A phenylalanine on a helix of PqqD, the bacterial coenzyme PQQ synthesis protein D, sits among the threonine, leucine and isoleucine side chains that make up much of the site considered here. The binder is a nanobody whose CDR2 lies against that helix and a neighbouring strand.

Target sequence: MRKPKAKVVSGNYMDKIPHIAENHEWRELDDGIVEVDMPHKGFYAKIAQKFFHKPAVSHIKLDKYGSVVWKNIDGERTIYDIVGKMNETFPEEESDMLKRVITFFSTLEMNKFVVLK

Starting nanobody: QVQLQESGGGLVQAGGSLRLSCAASGQTFGINIMGWFRQAPGKEREFVALIFVRVGMMYYADSVQGRFTISRDNAETTVYLQMNSLKPEDTAVYYCAATEGGITTAAEGYQYWGQGTQVTVSS

In silico complex, binder last:
């Protein structure tokens, strides 16, 4: 029997397991900030692919919260587990952390940085 | 329906620092990205930096990478541009811009614009 797709984001969303999408290499900078490569399909795709046949990458910097979230994406932790890690790292911000992490993963999924399984 | 107000421009010596602010007001809930552009006399308006206001993801033009930092307040309606190690080439009118659309460095992709603030870097 097929389950209906969840229409409520927060409940079913928390059980999803994020995976970093292919071709999104990343590195940690000296201050603990994560920098993620984004292929230029959204920036220069029409011109660069048409004339140069070379996708370029943009180096997207994540803020201190996004950097910790990103470093905890291991293909095994759920979004709920990652909220727990964030609460350990930023205990004074616990009341807003669930919303922050959900918003972050929603944006990452929309922009193809991660796949939620 | 969205108004953008820049502040913080001025005169500064080369090597110095300056912090610009841009406050968004009105129906700001739909804004996805805010950014900074600049226009020097006789030149076209050029992209400087952008931030996804709700999540703190940032992108910078190569010419300012490592010297400029874009950030936002907790209310996600004000963005800042911290400009360090300023050079005379950074002299321009700096414009705040916002869009409800997707990520772009093209000025045509931004729906809302401020009036601009002058930054002058003396040698």
């Amino acid at each position: 029997m097929r389950k209906p797709k969840a229409k409520v984001v927060s409940g079913n969303y928390m059980d999803k397991i994020p995976h970093i999408a292919e071709n999104h290499e990343w590195r940690e900078l000296d201050d603990g900030i994560v920098e993620v490569d984004m292929p230029h399909k959204g920036f220069y795709a029409k011109i660069a692919q048409k004339f140069f046949h070379k996708p370029a990458v943009s180096h997207i910097k994540l803020d201190k919260y996004g950097s910790v979230v990103w470093k905890n994406i291991d293909g095994e932790r759920t979004i709920y587990d990652i909220v727990g890690k964030m609460n350990e790292t930023f205990p004074e911000e616990e009341s807003d952390m669930l919303k922050r992490v959900i918003t972050f993963f929603s944006t990452l999924e929309m922009n193809k940085f991660v796949v939620l399984k | 329906q969205v108004q953008l107000q820049e502040s913080g421009g001025g005169l500064v010596q080369a090597g110095g620092s300056l912090r610009l602010s841009c406050a968004a007001s009105g129906q700001t809930f739909g804004i996805n990205i805010m950014g900074w552009f600049r226009q020097a006399p006789g030149k076209e308006r050029e992209f400087v930096a952008l931030i996804f206001v709700r999540v703190g993801m940032m992108y910078y033009a190569d010419s300012v990478q490592g010297r400029f930092t874009i950030s936002r307040d907790n209310a996600e309606t004000t963005v800042y541009l911290q400009m360090n190690s300023l050079k005379p080439e950074d002299t321009a009118v700096y414009y705040c811009a916002a869009t409800e659309g997707g990520i772009t460095t093209a000025a045509e992709g931004y729906q809302y614009w401020g009036q601009g603030t002058q930054v002058t870097v003396s040698s």

Every structure and effect on binding described here is computed, not measured. Each candidate is made from the incumbent, the best design so far, and compared with it. Mutations are always in the binder, and numbering runs sequentially along each chain rather than following an antibody scheme.

The first candidate, p.Val55His, is predicted to bind far worse. Val55 of CDR2 rests against the target's helix at Thr103, Phe104 and Thr107, whereas with histidine no reliable complex emerges. A larger, polar ring probably fits this spot poorly.

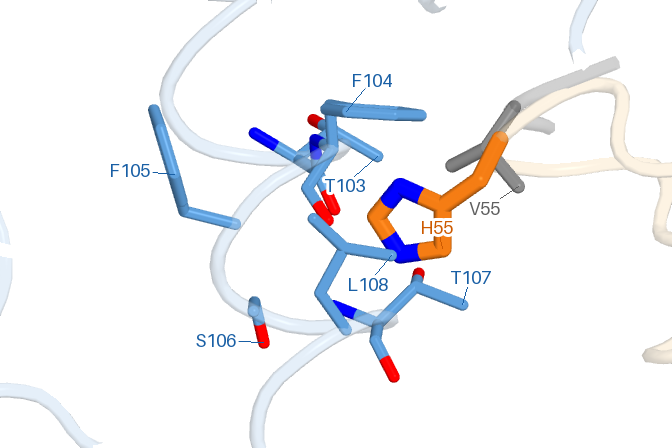
Mutation p.Val55His is overlaid on the incumbent's pose, with the old side chain gray, the new one orange and target residues, including Thr103, Phe104 and Thr107, blue. Each close-up shows one of several predicted models, with close polar atoms joined by dashes; a bond that most other predictions lack is treated as absent in the text.

Combining p.Val55Leu, p.Gly56Tyr, p.Met57Phe and p.Tyr59Gln is predicted to be strongly deleterious. The binder's Met57 normally nestles among target Ile60, Leu62, Phe104, Leu108 and Phe113. A rigid ring may not follow that surface as flexible methionine does, but the pose is uncertain and no single mutation can be blamed.

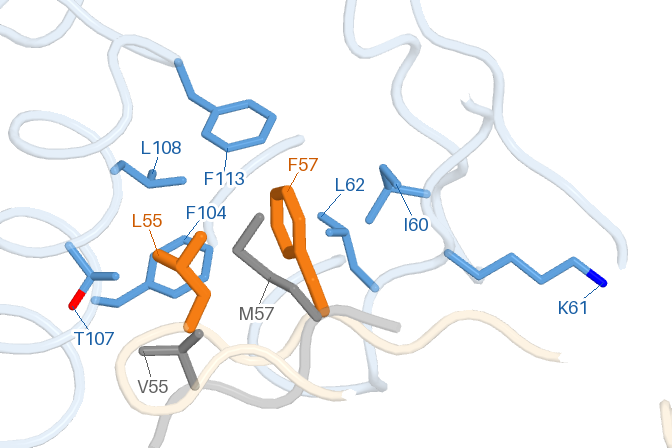
Mutations p.Met57Phe and p.Val55Leu are shown with target Ile60, Leu62, Phe104 and Thr107.

With p.Ile103Tyr, the nanobody is expected to be a weaker binder. This CDR3 residue keeps its contact with target Met38 and adds a hydrogen bond to target Ser58, while binder Met58 loses touch with target Asp63. A new hydrogen bond need not pay for itself, since both partners must give up water.

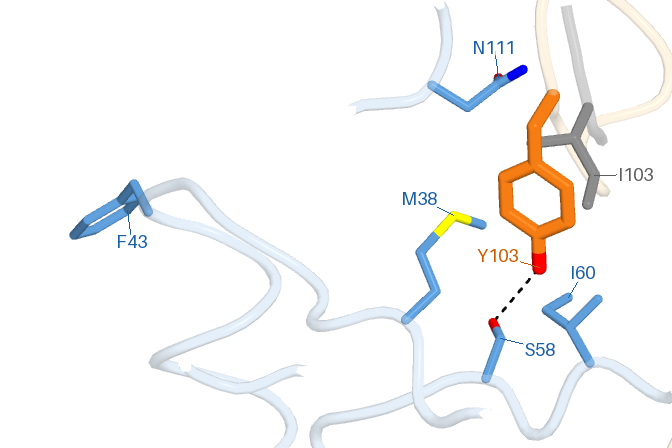
Mutation p.Ile103Tyr appears beside target Met38, Ser58 and Ile60.

Candidate p.Gly56Asp is much less likely to bind, by the model. The binder's Gly56 shares a backbone hydrogen bond with target Asp63, and the mutant cannot be placed with confidence. Charge repulsion is plausible, as is a simple lack of room for a side chain.

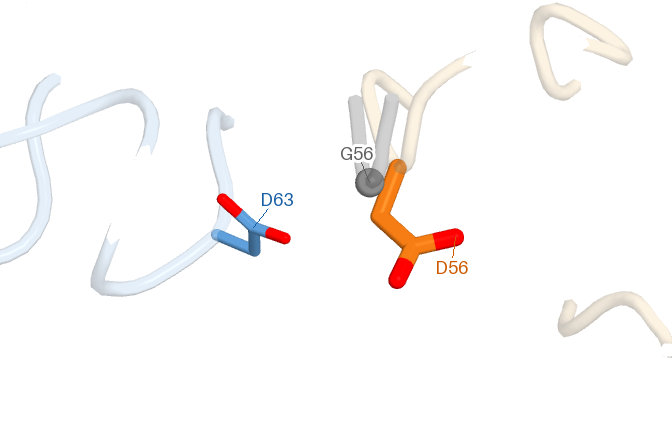
Mutation p.Gly56Asp is drawn with target Asp63.

The mutation p.Val55Ile is predicted to be deleterious. Isoleucine meets the same helix residues as valine, and binder Phe52 even gains contact with target Thr107 and Asn111. The contacts do not explain the loss, though the space may be sized for valine.

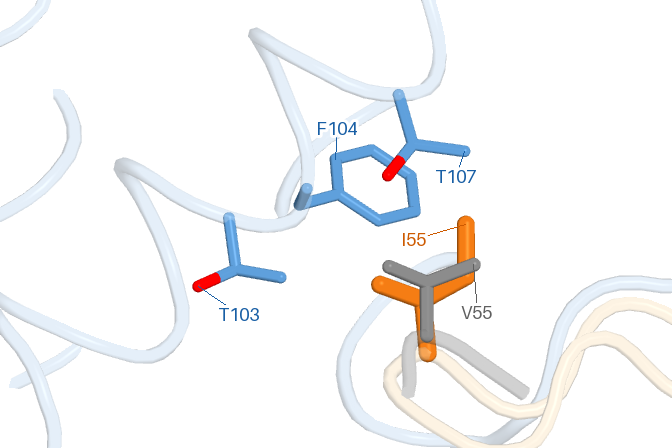
Mutation p.Val55Ile faces target Thr103, Phe104 and Thr107.

A candidate carrying p.Phe52Asp, p.Met57Glu, p.Tyr59Val and p.Ile103Phe is predicted to bind far more weakly. It has no dependable pose. Putting a charge into the hydrophobic patch that held binder Met57 is a likely cost, although it is not tested alone.

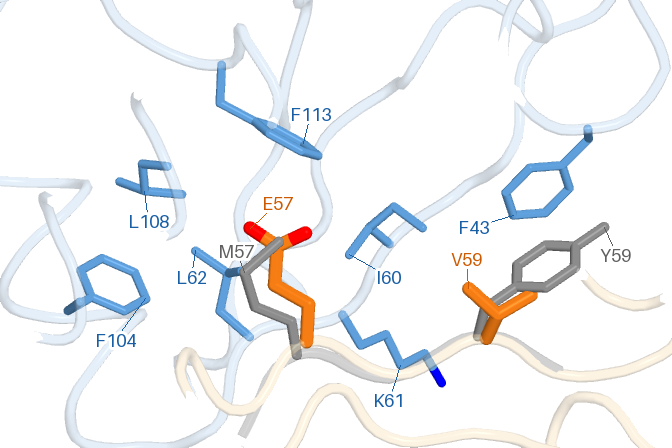
Mutations p.Met57Glu and p.Tyr59Val are overlaid on the incumbent's pose near target Ile60, Leu62 and Phe104.

Together, p.Phe52Gln, p.Met57Ile, p.Met58Arg and p.Ile103Met are expected to give a much weaker binder. The incumbent's Met58 pairs its backbone with target Lys61 and lies against that residue and Asp63; the candidate's placement is unresolved. Arginine might repel the lysine, or isoleucine might lack methionine's reach.

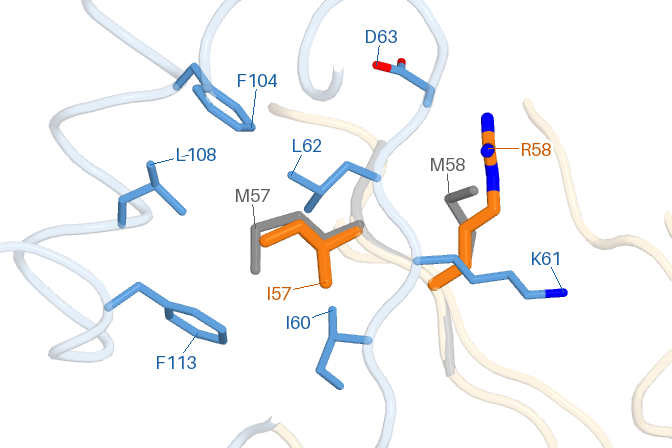
Mutations p.Met57Ile and p.Met58Arg are laid onto the incumbent's pose beside target Lys61, Asp63 and Phe104.

By the model, p.Val55Asn makes binding far less likely. Valine's fit against the helix gives way to no convincing arrangement. Asparagine is similar in size, which suggests that nonpolar character and shape matter here as well as volume.

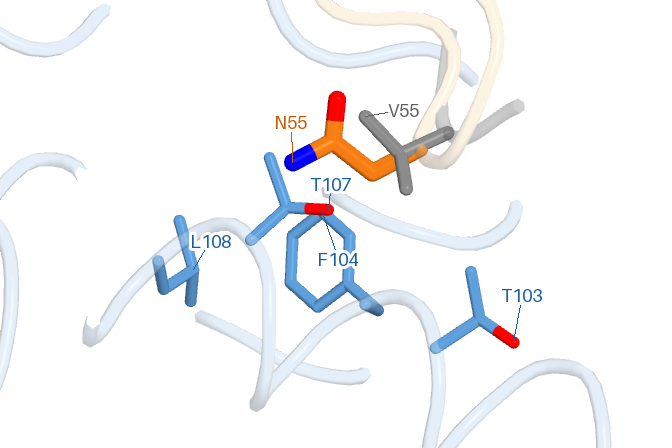
Mutation p.Val55Asn is superimposed on the incumbent's pose near target Thr103, Phe104 and Thr107.

Next, p.Gly56Ile is predicted to be strongly deleterious. As with aspartate, no trustworthy pose remains to show the bond to target Asp63. Since charged and hydrophobic replacements fare alike, glycine's small size or backbone freedom is probably what counts.

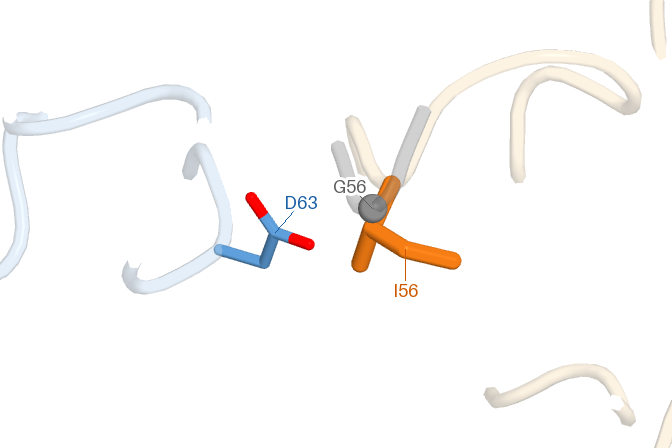
Mutation p.Gly56Ile appears next to target Asp63.

Candidate p.Gly102Val is predicted to bind better, and becomes the incumbent. Glycine had no lasting contact, whereas valine reaches from CDR3 to target Met110 and Asn111. The backbone of binder Ile103 now hydrogen-bonds to that asparagine, and binder Phe52 settles against it and target Thr107, although binder Met58 slips off target Asp63. Valine may both cover the helix and steady the loop.

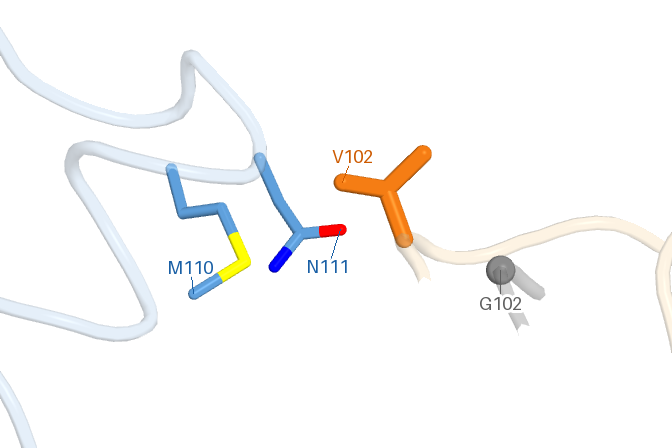
Mutation p.Gly102Val is shown with target Met110 and Asn111.

On this background, p.Met58Trp, p.Val102Trp, p.Thr104Val and p.Ala106Tyr yield a design predicted to bind far worse. The model cannot dock it convincingly. Tryptophan may be too large where binder Val102 met the helix, but the effects cannot be separated.

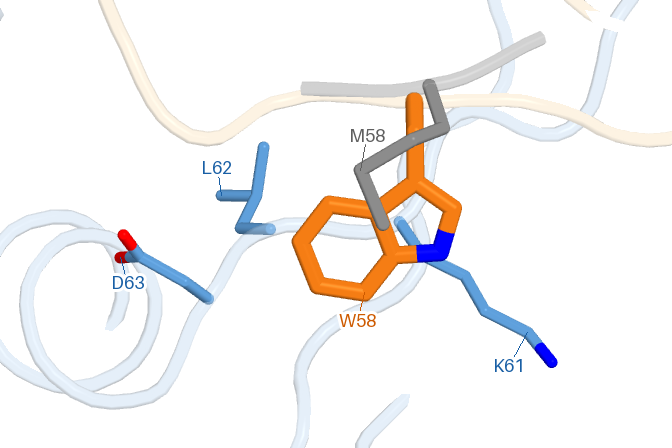
Mutation p.Met58Trp is drawn beside target Lys61, Leu62 and Asp63.

The set p.Val55Thr, p.Tyr59Phe, p.Val102Ile and p.Ala106Val is expected to make a far weaker binder. Each change looks modest, yet no clear pose survives. Threonine brings a hydroxyl to valine's spot on the helix, and phenylalanine lacks the hydroxyl of binder Tyr59, a residue that hydrogen-bonds to target Ser58 in the incumbent. Either could contribute.

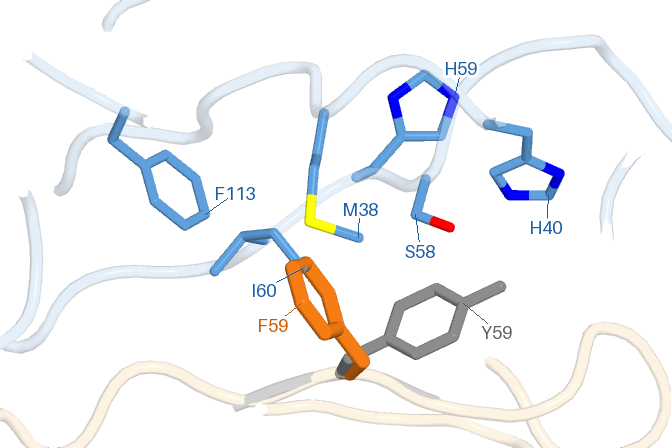
Mutation p.Tyr59Phe is overlaid on the incumbent's pose near target Ser58, His59 and Ile60.

The mutation p.Glu108Tyr is predicted to be about neutral, and is not kept. Neither side chain at this CDR3 position engages the target consistently, which fits the lack of effect.

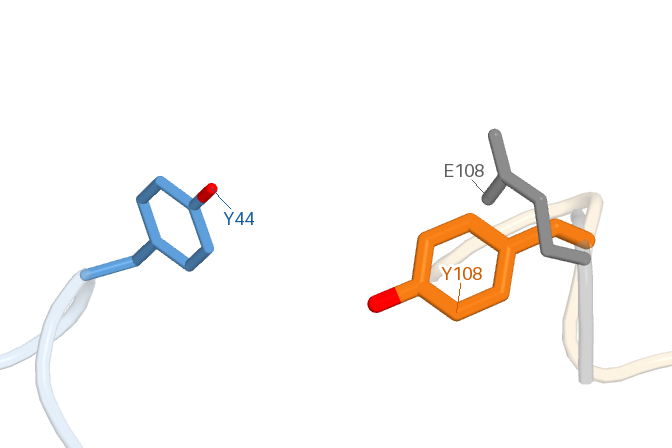
Mutation p.Glu108Tyr is shown with target Tyr44.

With p.Phe52Tyr, p.Arg54Tyr, p.Tyr59Gln and p.Thr104Asp, the nanobody is predicted to bind much more weakly. Its Tyr52 hydrogen-bonds to target Asn111, its Tyr54 reaches target Arg2, and its Gln59 retains a bond to target Ser58, while its Asp104 finds no steady partner. However, the pose moves, and CDR3 loses both Val102's packing and Ile103's backbone bond with target Asn111. Those losses may outweigh the gains.

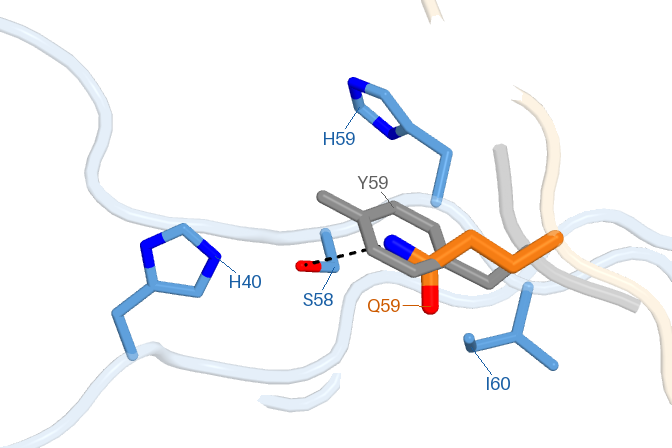
Mutation p.Tyr59Gln appears with target His40, Ser58, His59 and Ile60.

Candidate p.Tyr59Thr is predicted to bind more tightly, and takes over as incumbent. Threonine stays against target Ile60 but trades the contacts with target Ser58 for a hydrogen bond to the backbone of target His59. A hydroxyl on a short side chain seems well suited to such close pairing with the strand.

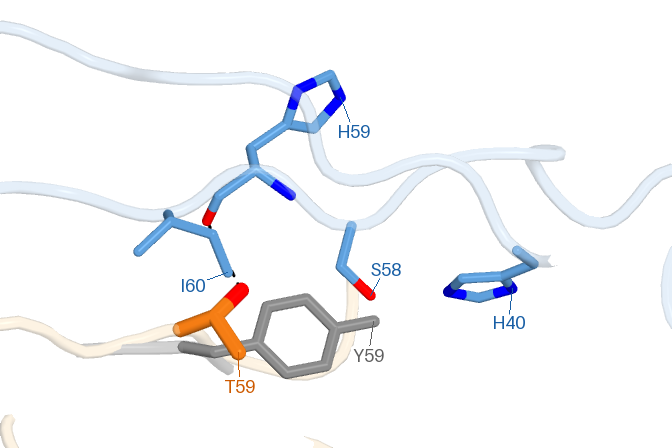
Mutation p.Tyr59Thr appears with target His40, Ser58, His59 and Ile60.

Introducing p.Val55Trp, p.Gly56Trp, p.Gly101Ile and p.Val102Arg is predicted to be highly deleterious. Binder Trp56 keeps its backbone bond and spreads over target residues including Tyr65, Met86 and Arg100, while binder Trp55 and Ile101 add hydrogen bonds. But the nanobody shifts: its Met57 leaves target Leu108, its Phe52 leaves target Asn111, and its Arg102 only grazes that asparagine. The added bulk apparently buys new contacts at the expense of the existing fit.

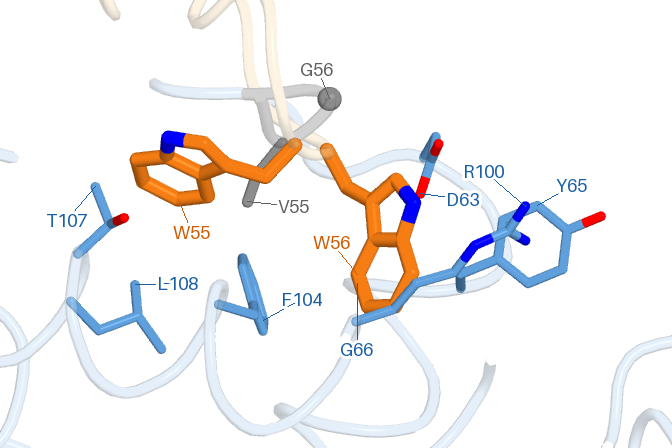
Mutations p.Gly56Trp and p.Val55Trp are drawn among target Asp63, Tyr65, Arg100, Phe104 and Thr107.

The candidate with p.Gly30Ser, p.Arg54Lys, p.Met58Trp and p.Ile103Phe is expected to be a stronger binder, and all its mutations are kept. Binder Met58 by now offers only its backbone bond to target Lys61; tryptophan preserves this and lies across target Lys61, Leu62 and Asp63. Binder Phe103 extends from target Met38 to Ser58 and Ile60, giving up packing against target Asn111 but keeping the backbone bond. Binder Ser30 makes no steady contact and Lys54 merely brushes target Thr103, so the aromatics are the likelier contributors. Neither is isolated, however, and both also occur in rejected combinations.

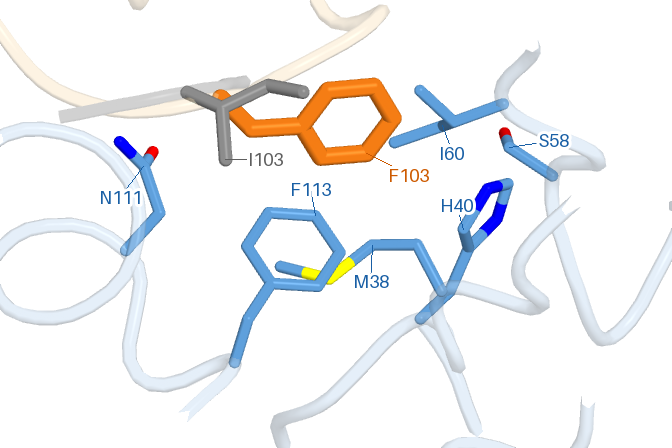
Mutation p.Ile103Phe is shown with target Met38, Ser58, Ile60 and Asn111.

This design is the best overall, and is predicted to bind far better than the starting nanobody. It carries p.Gly30Ser, p.Arg54Lys, p.Met58Trp, p.Tyr59Thr, p.Gly102Val and p.Ile103Phe.

Final sequence: QVQLQESGGGLVQAGGSLRLSCAASGQTFSINIMGWFRQAPGKEREFVALIFVKVGMWTYADSVQGRFTISRDNAETTVYLQMNSLKPEDTAVYYCAATEGVFTTAAEGYQYWGQGTQVTVSS

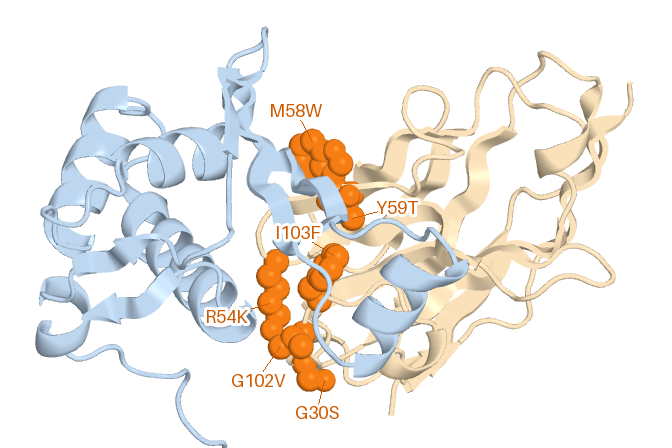
The final complex is shown with the target pale blue, the binder pale orange and the side chains that differ from the start as orange spheres.

Against this target, the predictions favor a CDR2 that pairs its backbone with target Lys61 and Asp63 while covering the hydrophobic surface around target Phe104. In the binder, that means a compact, nonpolar valine at 55, glycine at 56 and probably a flexible methionine at 57, though the last is changed only in combinations. Threonine is favored at 59 for its bond to the strand, and tryptophan at 58 appears to suit the surface alongside. In CDR3, valine at 102 covers the helix near target Asn111, supported by Phe52 of CDR2, and phenylalanine at 103 fits beside target Met38, where tyrosine alone is predicted to do worse than isoleucine. The predictions disfavor larger or polar residues at 55, side chains at 56, and combinations that put charge into the hydrophobic patch or gain contacts by displacing the nanobody.